# Mutating a nanobody against a plasmid stabilization protein

The target was a plasmid stabilization protein from Actinomycetota.

Target sequence: MSEPGEGYRLVMARSAARALATVPEKVATAVYEFVTGPLPENPRRVGKPLDPPLAPACSARRGTYRVLYLINDANRTVEVTAISHRADAYRSSS

Starting nanobody (numbered sequentially, not by an antibody scheme): EVQVVESGGGLVQPGGSLRLSCAASGFTFDSDFTAIAWYRQAPGNQHERVAIIIFKSSTSYPDSVKGRFTISRDNAKNTGYLQMNSLKSEDTAVYYCARQTLYGEDGRPSTYWGQGTQVTVSS

Folding the sequences together gives this model.
């Protein structure tokens, strides 16, 4: 378990976890490292909130991929809702 | 319930080889574990990760075993492997398999550990 005050708990939407099989493996590995480390440690530092209509979702870009996520401060979770390669990231996170 | 079982440990001479196996069963979620890792612990030492494979082929090793150990996986059998070559007395330890998924029960990341298998390299 993470220590208190170090960050959030990660939650993965099933579709986001499955999307890792659809991107090049090097990208999937980078996403794995990101969502298991930096993202839950400080989700507001590693990405940016999106403008409407996608608000309040956040986006983090890492090279050619984006991770879309929702921060829930009440539950102290960060939910990854979509992973996309290139231009289609915003379509997964409505 | 998820079960992870290591096998293939034993006694071997310096310079010898062993192949460890890590089988997983008993899960009700997506069976493609994201990562398989091997850790070892000798008496008086901390756990050391000696290999990880993420997805199909993304591998990493610490310098202490790089070039001697090779991790692989067979997803059809839900089994990971650690090929250990050129074994040294310093490799003597209990070896543990860890299997990780990003999407387990209720969408939470989960890590599942085996009970460990003893590897002894006697000089």
């Amino acid at each position: 378990m993470s220590e208190p005050g170090e960050g959030y708990r990660l939650v993965m939407a099933r579709s986001a976890a499955r999307a890792l099989a659809t991107v090049p493996e090097k990208v999937a590995t980078a996403v794995y490292e990101f969502v298991t480390g930096p993202l839950p440690e400080n989700p507001r530092r590693v990405g940016k909130p999106l403008d409407p209509p996608l608000a309040p979702a956040c986006s983090a870009r890492r090279g050619t991929y984006r991770v879309l996520y929702l921060i829930n401060d009440a539950n102290r979770t960060v939910e990854v809702t979509a992973i996309s390669h290139r231009a289609d990231a915003y379509r997964s996170s409505s | 319930e998820v079960q992870v079982v290591e096998s293939g440990g034993g006694l071997v001479q310096p310079g010898g080889s062993l192949r460890l196996s890590c089988a997983a069963s008993g899960f009700t979620f997506d069976s493609d574990f994201t990562a398989i890792a091997w850790y070892r612990q000798a008496p008086g030492n901390q756990h050391e990760r000696v290999a990880i494979i993420i997805f199909k082929s993304s591998t990493s090793y610490p310098d202490s075993v790089k070039g001697r150990f090779t991790i692989s996986r067979d997803n059809a059998k839900n089994t990971g492997y650690l090929q250990m070559n050129s074994l040294k007395s310093e490799d003597t330890a209990v070896y543990y398999c860890a299997r990780q998924t990003l999407y387990g029960e209720d969408g939470r990341p989960s890590t599942y550990w085996g009970q460990g298998t003893q590897v002894t390299v006697s000089s």

All structures and binding outcomes here were predicted by computation, and none was measured.

(1) The first candidate carried p.Ala35Val, p.Ile52Phe, p.Ser58Ala and p.Arg108Glu, and it scored above the starting design, becoming the parent sequence. In CDR2, Ile52 had made no stable contact, whereas Phe52 lay against the target's helical Thr29, Tyr32 and Glu33. Ala58 gave up a hydrogen bond to target Thr29 and met Glu25 instead, while Val35 in CDR1 stayed on target Tyr32. In CDR3, Glu108 removed a positive charge near target Arg9. Broader packing and less repulsion may both have helped.

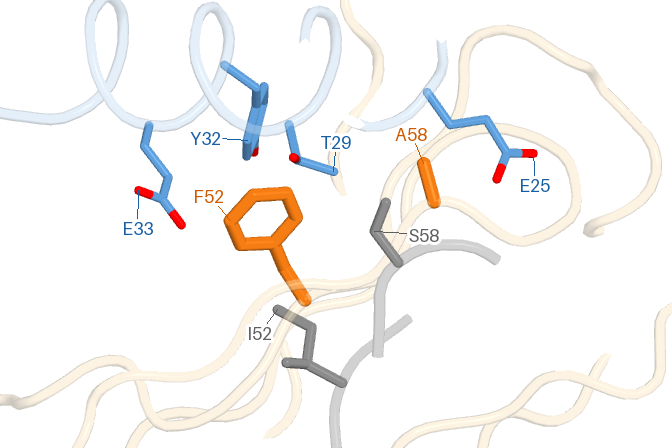
Mutations p.Ser58Ala and p.Ile52Phe, with old side chains gray, new ones orange, and target Glu25, Thr29, Tyr32 and Glu33 blue. The close-ups each come from a single predicted structure, whose polar contacts are dashed; a bond that most other predictions lack is treated as absent in the text.

(2) With p.Phe52Tyr, p.Phe55Tyr and p.Leu102Pro, the candidate scored far below the parent sequence and could not be placed reliably on the target. Phe55 in CDR2 had covered target Leu20, Ala21 and Ala28, and Leu102 in CDR3 had met target Leu20 and Tyr32. A hydroxyl may have suited that nonpolar surface poorly, or proline may have distorted CDR3.

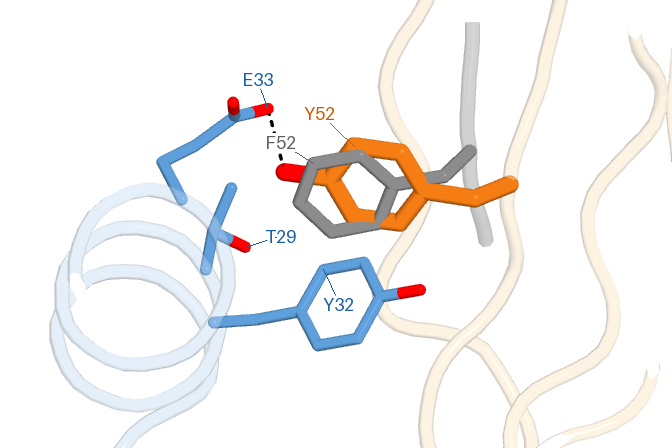
Mutation p.Phe52Tyr beside target Thr29, Tyr32 and Glu33.

(3) Combining p.Phe55Tyr, p.Thr59Gln and p.Tyr103Ile gave a candidate that scored far below the parent sequence. Thr59 in CDR2 had only grazed target Thr29, while Tyr103 in CDR3 had rested on target Arg14 and Ala17. No dependable complex emerged, so Tyr55, shared with candidate 2, was only a suspect.

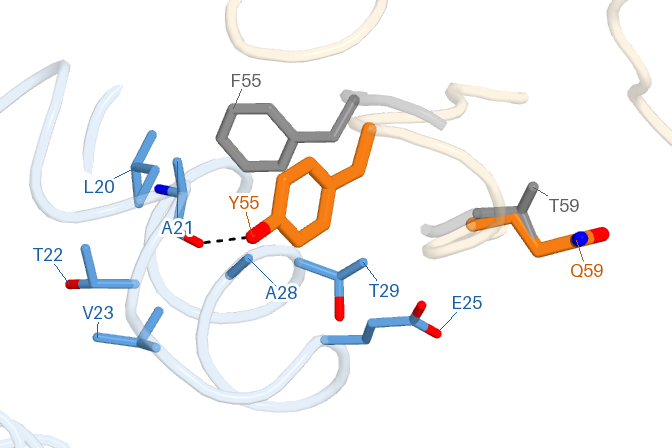
Mutations p.Phe55Tyr and p.Thr59Gln with target residues including Leu20, Ala21, Ala28 and Thr29.

(4) The mutations p.Val35Thr, p.Phe52Trp, p.Tyr103Ser and p.Gly107Leu together scored far below the parent sequence, leaving the binding geometry uncertain. Val35 and Phe52 had both touched target Tyr32, and Gly107 in CDR3 had brushed target Val11 and Met12. Added polarity at 35 or bulk at 52 or 107 could have disturbed that fit.

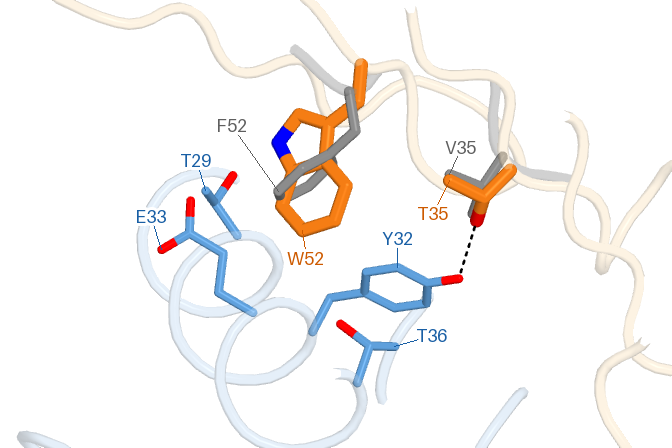
Mutations p.Phe52Trp and p.Val35Thr near target Thr29, Tyr32, Glu33 and Thr36.

(5) Next came p.Phe33His, p.Val35Leu and p.Thr59His, which scored far below the parent sequence and yielded no trustworthy arrangement. The binder's Phe33, in CDR1, had leaned on target Ala17 and Arg18. Histidine was perhaps too polar there, or leucine too long for the space between position 35 and target Tyr32.

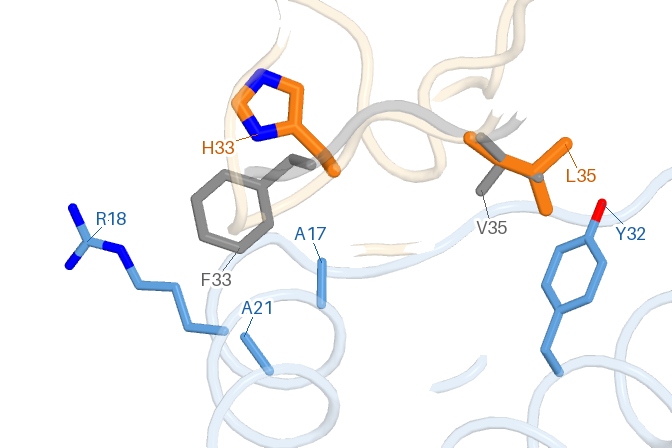
Mutations p.Phe33His and p.Val35Leu with target Ala17, Arg18, Ala21 and Tyr32.

(6) A candidate bearing p.Ile54Leu, p.Tyr103Gly and p.Asp106Asn scored above the parent sequence and replaced it. Ile54 in CDR2 had reached only target Tyr32, but Leu54 also met Ala28 and Thr29, suggesting that a branch farther from the backbone fitted the helix better. Gly103 kept only faint contact with target Met12, Arg14 and Ala17, so the tyrosine ring was evidently dispensable. Asn106 came just within reach of target Val11.

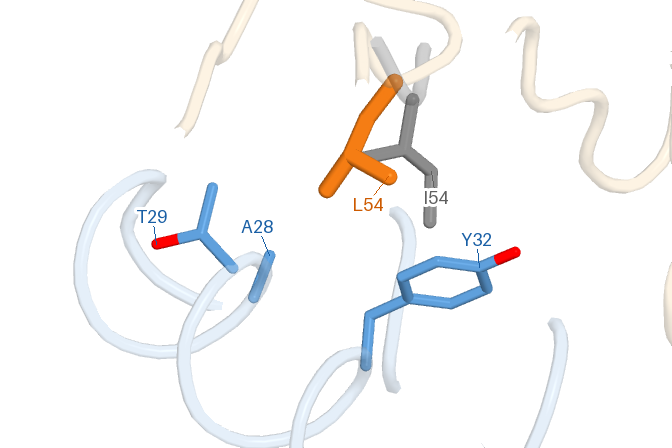
Mutation p.Ile54Leu beside target Ala28, Thr29 and Tyr32.

(7) Introducing p.Val35Leu, p.Phe52Tyr and p.Leu102Val left the candidate scoring below the parent sequence. All three positions kept their partners, and target Glu33 even gained a hydrogen bond from Tyr52 and a salt bridge from the binder's framework Arg49. However, Leu54 lost target Thr29. The new polar contacts may not have compensated for a poorer fit on the helix.

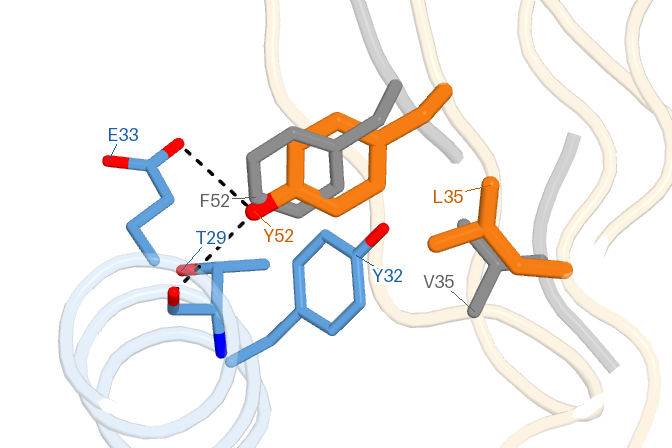
Mutations p.Phe52Tyr and p.Val35Leu near target Thr29, Tyr32 and Glu33.

(8) This candidate joined p.Phe52Tyr, p.Ser60Gln, p.Leu102Val and p.Gly107Tyr, and it scored far below the parent sequence, with no reliable placement. Ser60 in CDR2 had hydrogen-bonded to target Glu33, and Gly107 had made a backbone-to-backbone hydrogen bond with Met12 on the target's strand. Larger side chains could have obstructed either close approach.

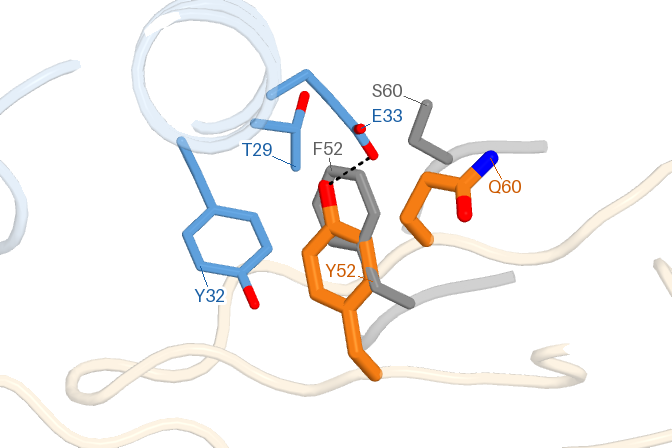
Mutations p.Phe52Tyr and p.Ser60Gln with target Thr29, Tyr32 and Glu33.

(9) Together, p.Phe52Ile, p.Gln100Glu, p.Gly103Pro and p.Glu108Tyr scored far below the parent sequence. The complex was too uncertain to read, but Gln100 in CDR3 had hydrogen-bonded to target Tyr32, and Glu108 had formed a salt bridge with target Arg9. Losing that charge pair along with the Phe52 ring was a plausible cost.

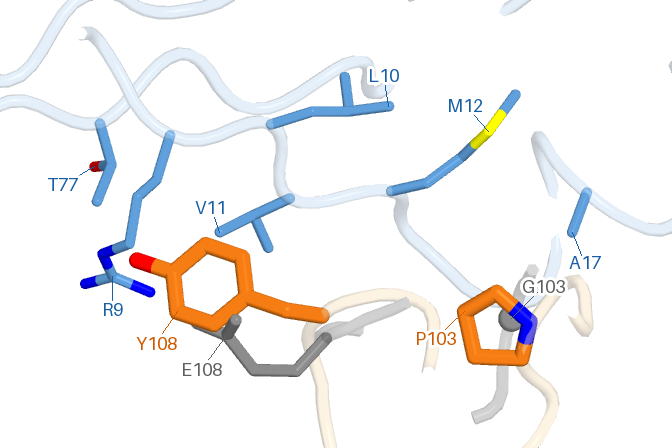
Mutations p.Gly103Pro and p.Glu108Tyr, overlaid on the parent's pose, near target Arg9 to Met12 and Ala17.

(10) The reversions p.Phe52Ile and p.Glu108Arg scored far below the parent sequence. Ile52 held target Tyr32 but not Thr29 or Glu33, and the binder's Ser60 lost those same two partners. Arg108 merely skimmed target Leu10 where glutamate had paired with Arg9. Although binder Arg49 gained a salt bridge to target Glu33, the result argued that Phe52, Glu108 or both mattered greatly.

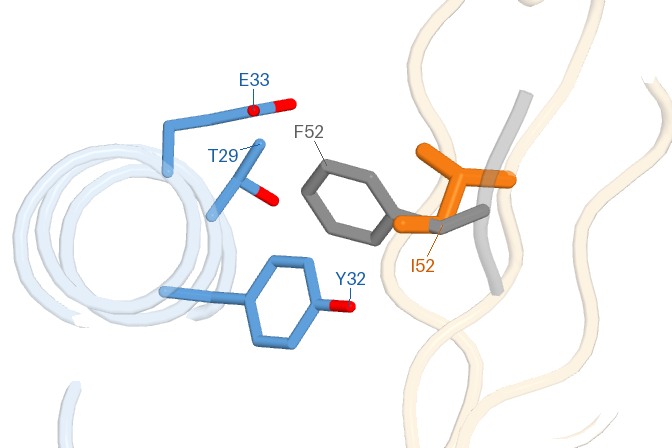
Mutation p.Phe52Ile beside target Thr29, Tyr32 and Glu33.

(11) With p.Leu54Tyr and p.Pro109Ile, the candidate scored far below the parent sequence and found no convincing position on the target. Leu54 had nestled against target Ala28, Thr29 and Tyr32, where a rigid ring may have been too large. Pro109 in CDR3 had contacted target Leu10, and its replacement could also have contributed.

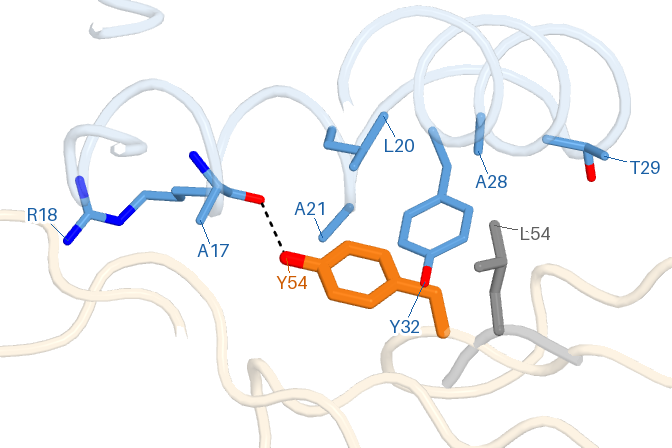
Mutation p.Leu54Tyr among target residues including Leu20, Ala28, Thr29 and Tyr32.

(12) The combination of p.Phe33Leu, p.Phe52Ile and p.Gly103Tyr scored below the parent sequence. Leu33 made fuller contact with target Ala17, and Tyr103 settled on target Ala13 and Arg14. As in candidate 10, however, binder positions 52 and 60 lost target Thr29 and Glu33, which implicated the shared Ile52. Retaining Glu108 may have softened the drop.

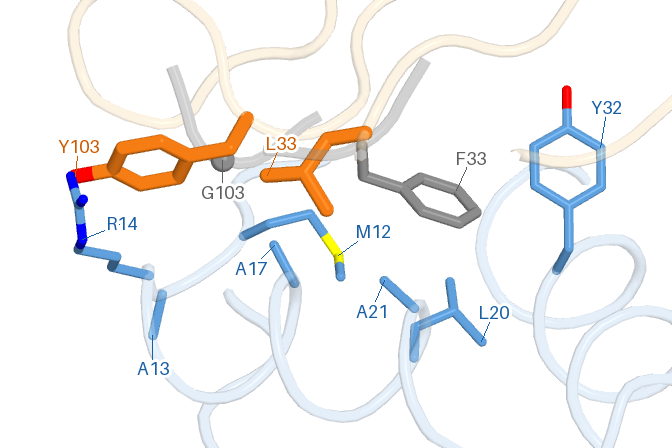
Mutations p.Gly103Tyr and p.Phe33Leu with target residues including Ala13, Arg14 and Ala17.

(13) Pairing p.Leu54Ser with p.Gly107Trp produced a candidate that scored far below the parent sequence, with its orientation unresolved. Serine offered the target helix much less nonpolar surface than leucine had. Tryptophan, bulky and lacking glycine's backbone freedom, may also have prevented the hydrogen bond to target Met12.

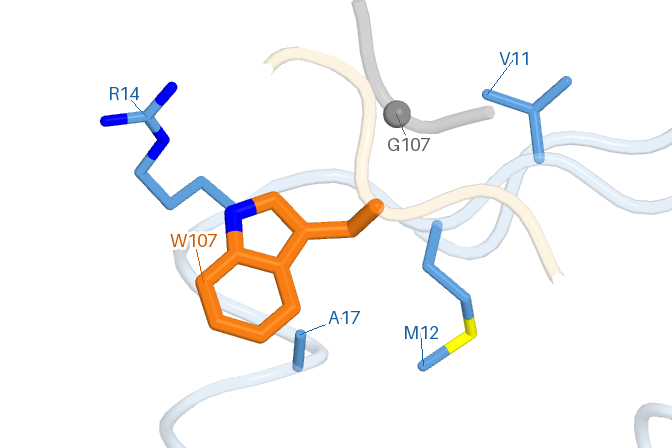
Mutation p.Gly107Trp near target Val11, Met12, Arg14 and Ala17.

(14) The candidate with p.Phe33Leu and p.Ser57Gly scored above the parent sequence, and both mutations were kept. Leu33 sat against target Ala17, which phenylalanine had only grazed in the parent, perhaps because a flexible aliphatic chain fitted that helical surface more easily. Gly57 in CDR2 gave up a faint contact with target Glu25, so the contacts did not explain any benefit from it.

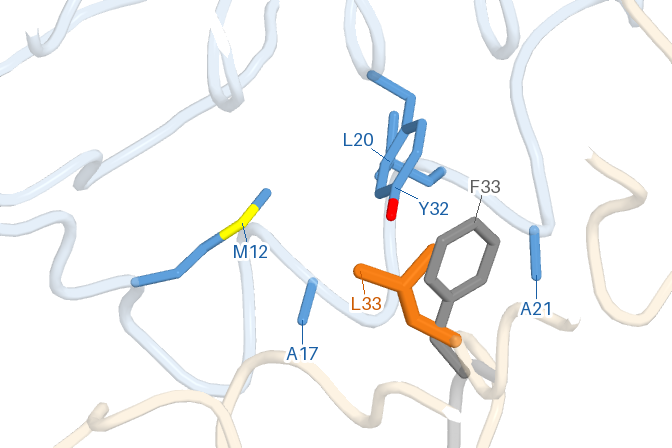
Mutation p.Phe33Leu with target Met12, Ala17, Leu20, Ala21 and Tyr32.

(15) Carrying p.Leu33Phe, p.Ala58Arg and p.Ser60Val, the next candidate scored far below the parent sequence and gave no credible complex. Valine could not reproduce Ser60's hydrogen bond to target Glu33, and arginine may have crowded the spot where Ala58 met target Glu25, despite the complementary charge. Phe33 had been tolerated earlier, making it a less likely main cause.

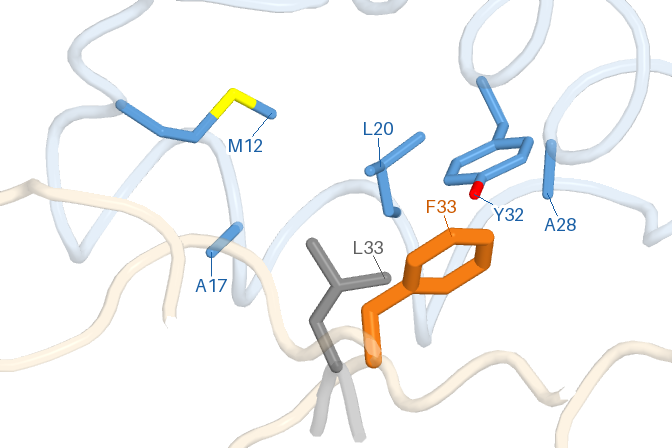
Mutation p.Leu33Phe near target Met12, Ala17, Leu20, Ala28 and Tyr32.

(16) The set p.Leu33Ile, p.Thr59Ile, p.Leu102Ile and p.Pro109Leu scored below the parent sequence. Ile33 lost target Ala17, while positions 59 and 102 kept their partners. Leu109 exchanged proline's packing against target Leu10 for a hydrogen bond between the backbones. The clearest loss was at 33, where branching next to the backbone may have fitted less well.

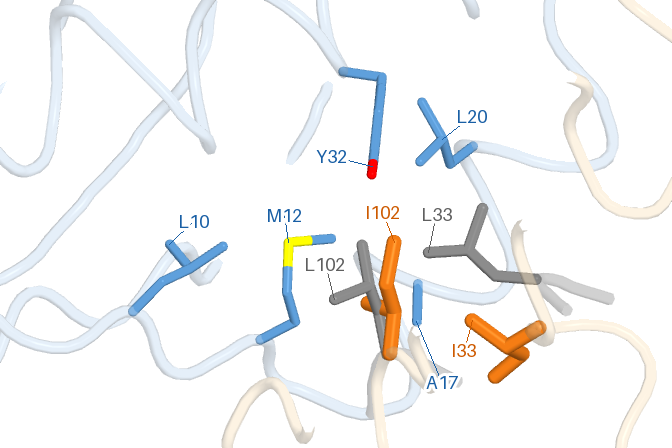
Mutations p.Leu102Ile and p.Leu33Ile with target Leu10, Met12, Ala17, Leu20 and Tyr32.

(17) After p.Leu33Tyr, p.Val35Trp and p.Leu102Val, the candidate scored far below the parent sequence and could not be positioned with confidence. The three original aliphatic side chains had together covered target Met12, Ala17 and Tyr32. Two large rings may have overfilled that region, while valine shortened the reach of position 102.

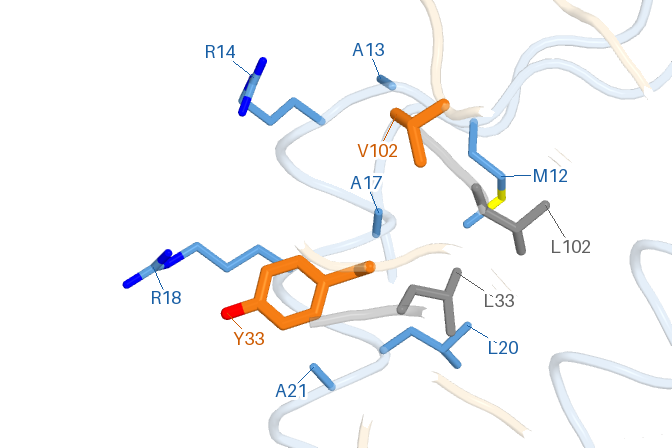
Mutations p.Leu33Tyr and p.Leu102Val among target residues including Met12, Ala17, Arg18 and Leu20.

(18) A candidate combining p.Asp32Glu, p.Leu54Tyr, p.Gln100Met and p.Gly107Trp scored far below the parent sequence, again without a dependable pose. The binder's Asp32, in CDR1, had scarcely reached target Arg18 and Ala21. Likelier causes were the removal of Gln100's hydrogen-bonding amide beside target Tyr32 and the bulky residues at 54 and 107, seen in candidates 11 and 13.

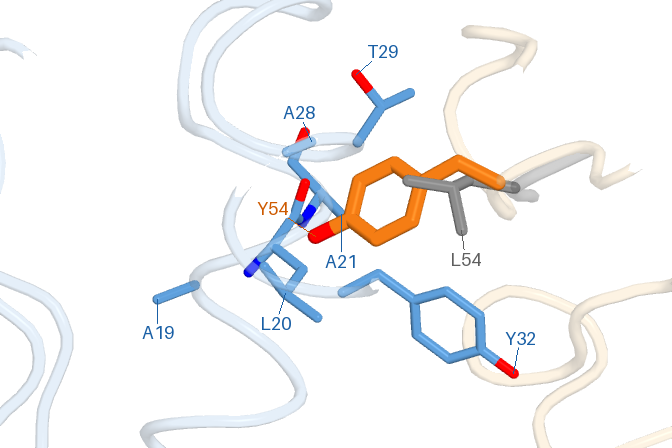
Mutation p.Leu54Tyr, overlaid on the parent's pose, near target residues including Ala28, Thr29 and Tyr32.

(19) With p.Phe29Tyr, p.Pro109Leu and p.Ser110Pro, the candidate scored above the parent sequence, and all three were retained. Pro109 had contacted only target Leu10, whereas Leu109 spread across the nonpolar Leu10, Val11 and Met12. Binder positions 29 and 110 made no lasting contact before or after. Pro110 may have steadied the neighboring leucine, but Leu109 had also appeared in candidate 16 and could not take sole credit.

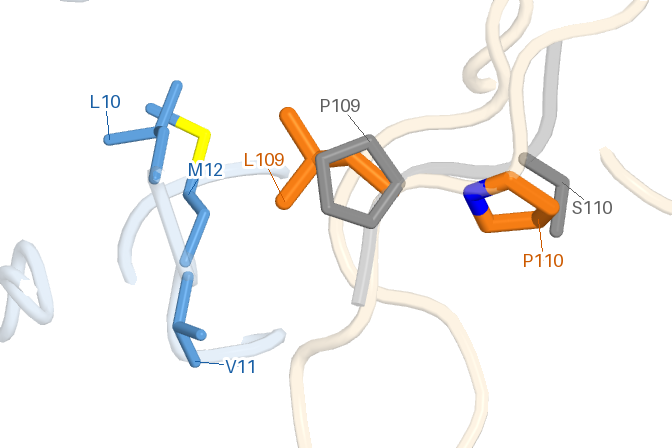
Mutations p.Pro109Leu and p.Ser110Pro beside target Leu10, Val11 and Met12.

Candidate 19 was the best overall. It scored far above the starting design, and its interface was predicted with moderate confidence.

Final sequence: EVQVVESGGGLVQPGGSLRLSCAASGFTYDSDLTVIAWYRQAPGNQHERVAFILFKGATSYPDSVKGRFTISRDNAKNTGYLQMNSLKSEDTAVYYCARQTLGGENGELPTYWGQGTQVTVSS

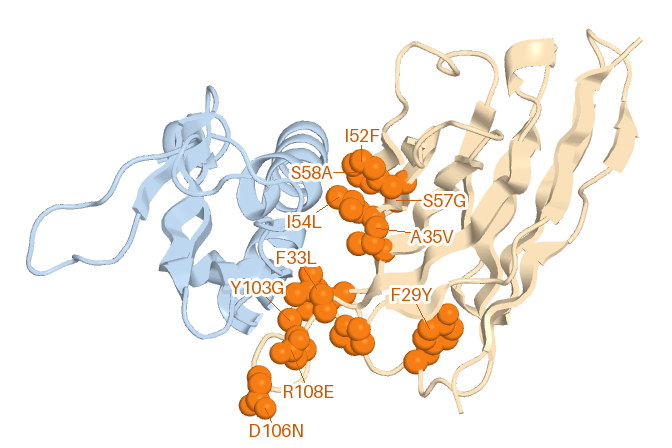
The whole final complex, with the target pale blue, the binder pale orange and side chains that differ from the start as orange spheres.

The predictions favored a binder that engaged both the target's helices and its strand, although mutations always came in groups and individual preferences remained inferences. Around target Thr29, Tyr32 and Glu33, they favored closely fitted nonpolar side chains: phenylalanine at binder position 52, leucine at 54 and 102, and valine at 35. Hydrogen bonds accompanied this packing, from binder Gln100, Ser60 and Arg49 to target Tyr32, Glu33 and Thr36, respectively. Binder Leu33 and Phe55 extended the cover over target Ala17, Arg18, Leu20 and Ala21.

Along and just beyond the strand, the predictions favored glycines at binder positions 107 and 103, whose backbones bonded to target Met12 and Arg14. They also favored a negative charge at 108, opposite target Arg9, and leucine at 109 in the company of Pro110.

The changes to avoid, on this evidence, were bulky residues at 107, tyrosine or serine at 54, tyrosine at 55, a positive charge at 108 and the loss of Ser60 or Gln100. Even close relatives of Val35, Phe52 and Leu102 appeared only in lower-scoring candidates, so the predictions seemed to reward side-chain shape more than extra size or extra polar contacts.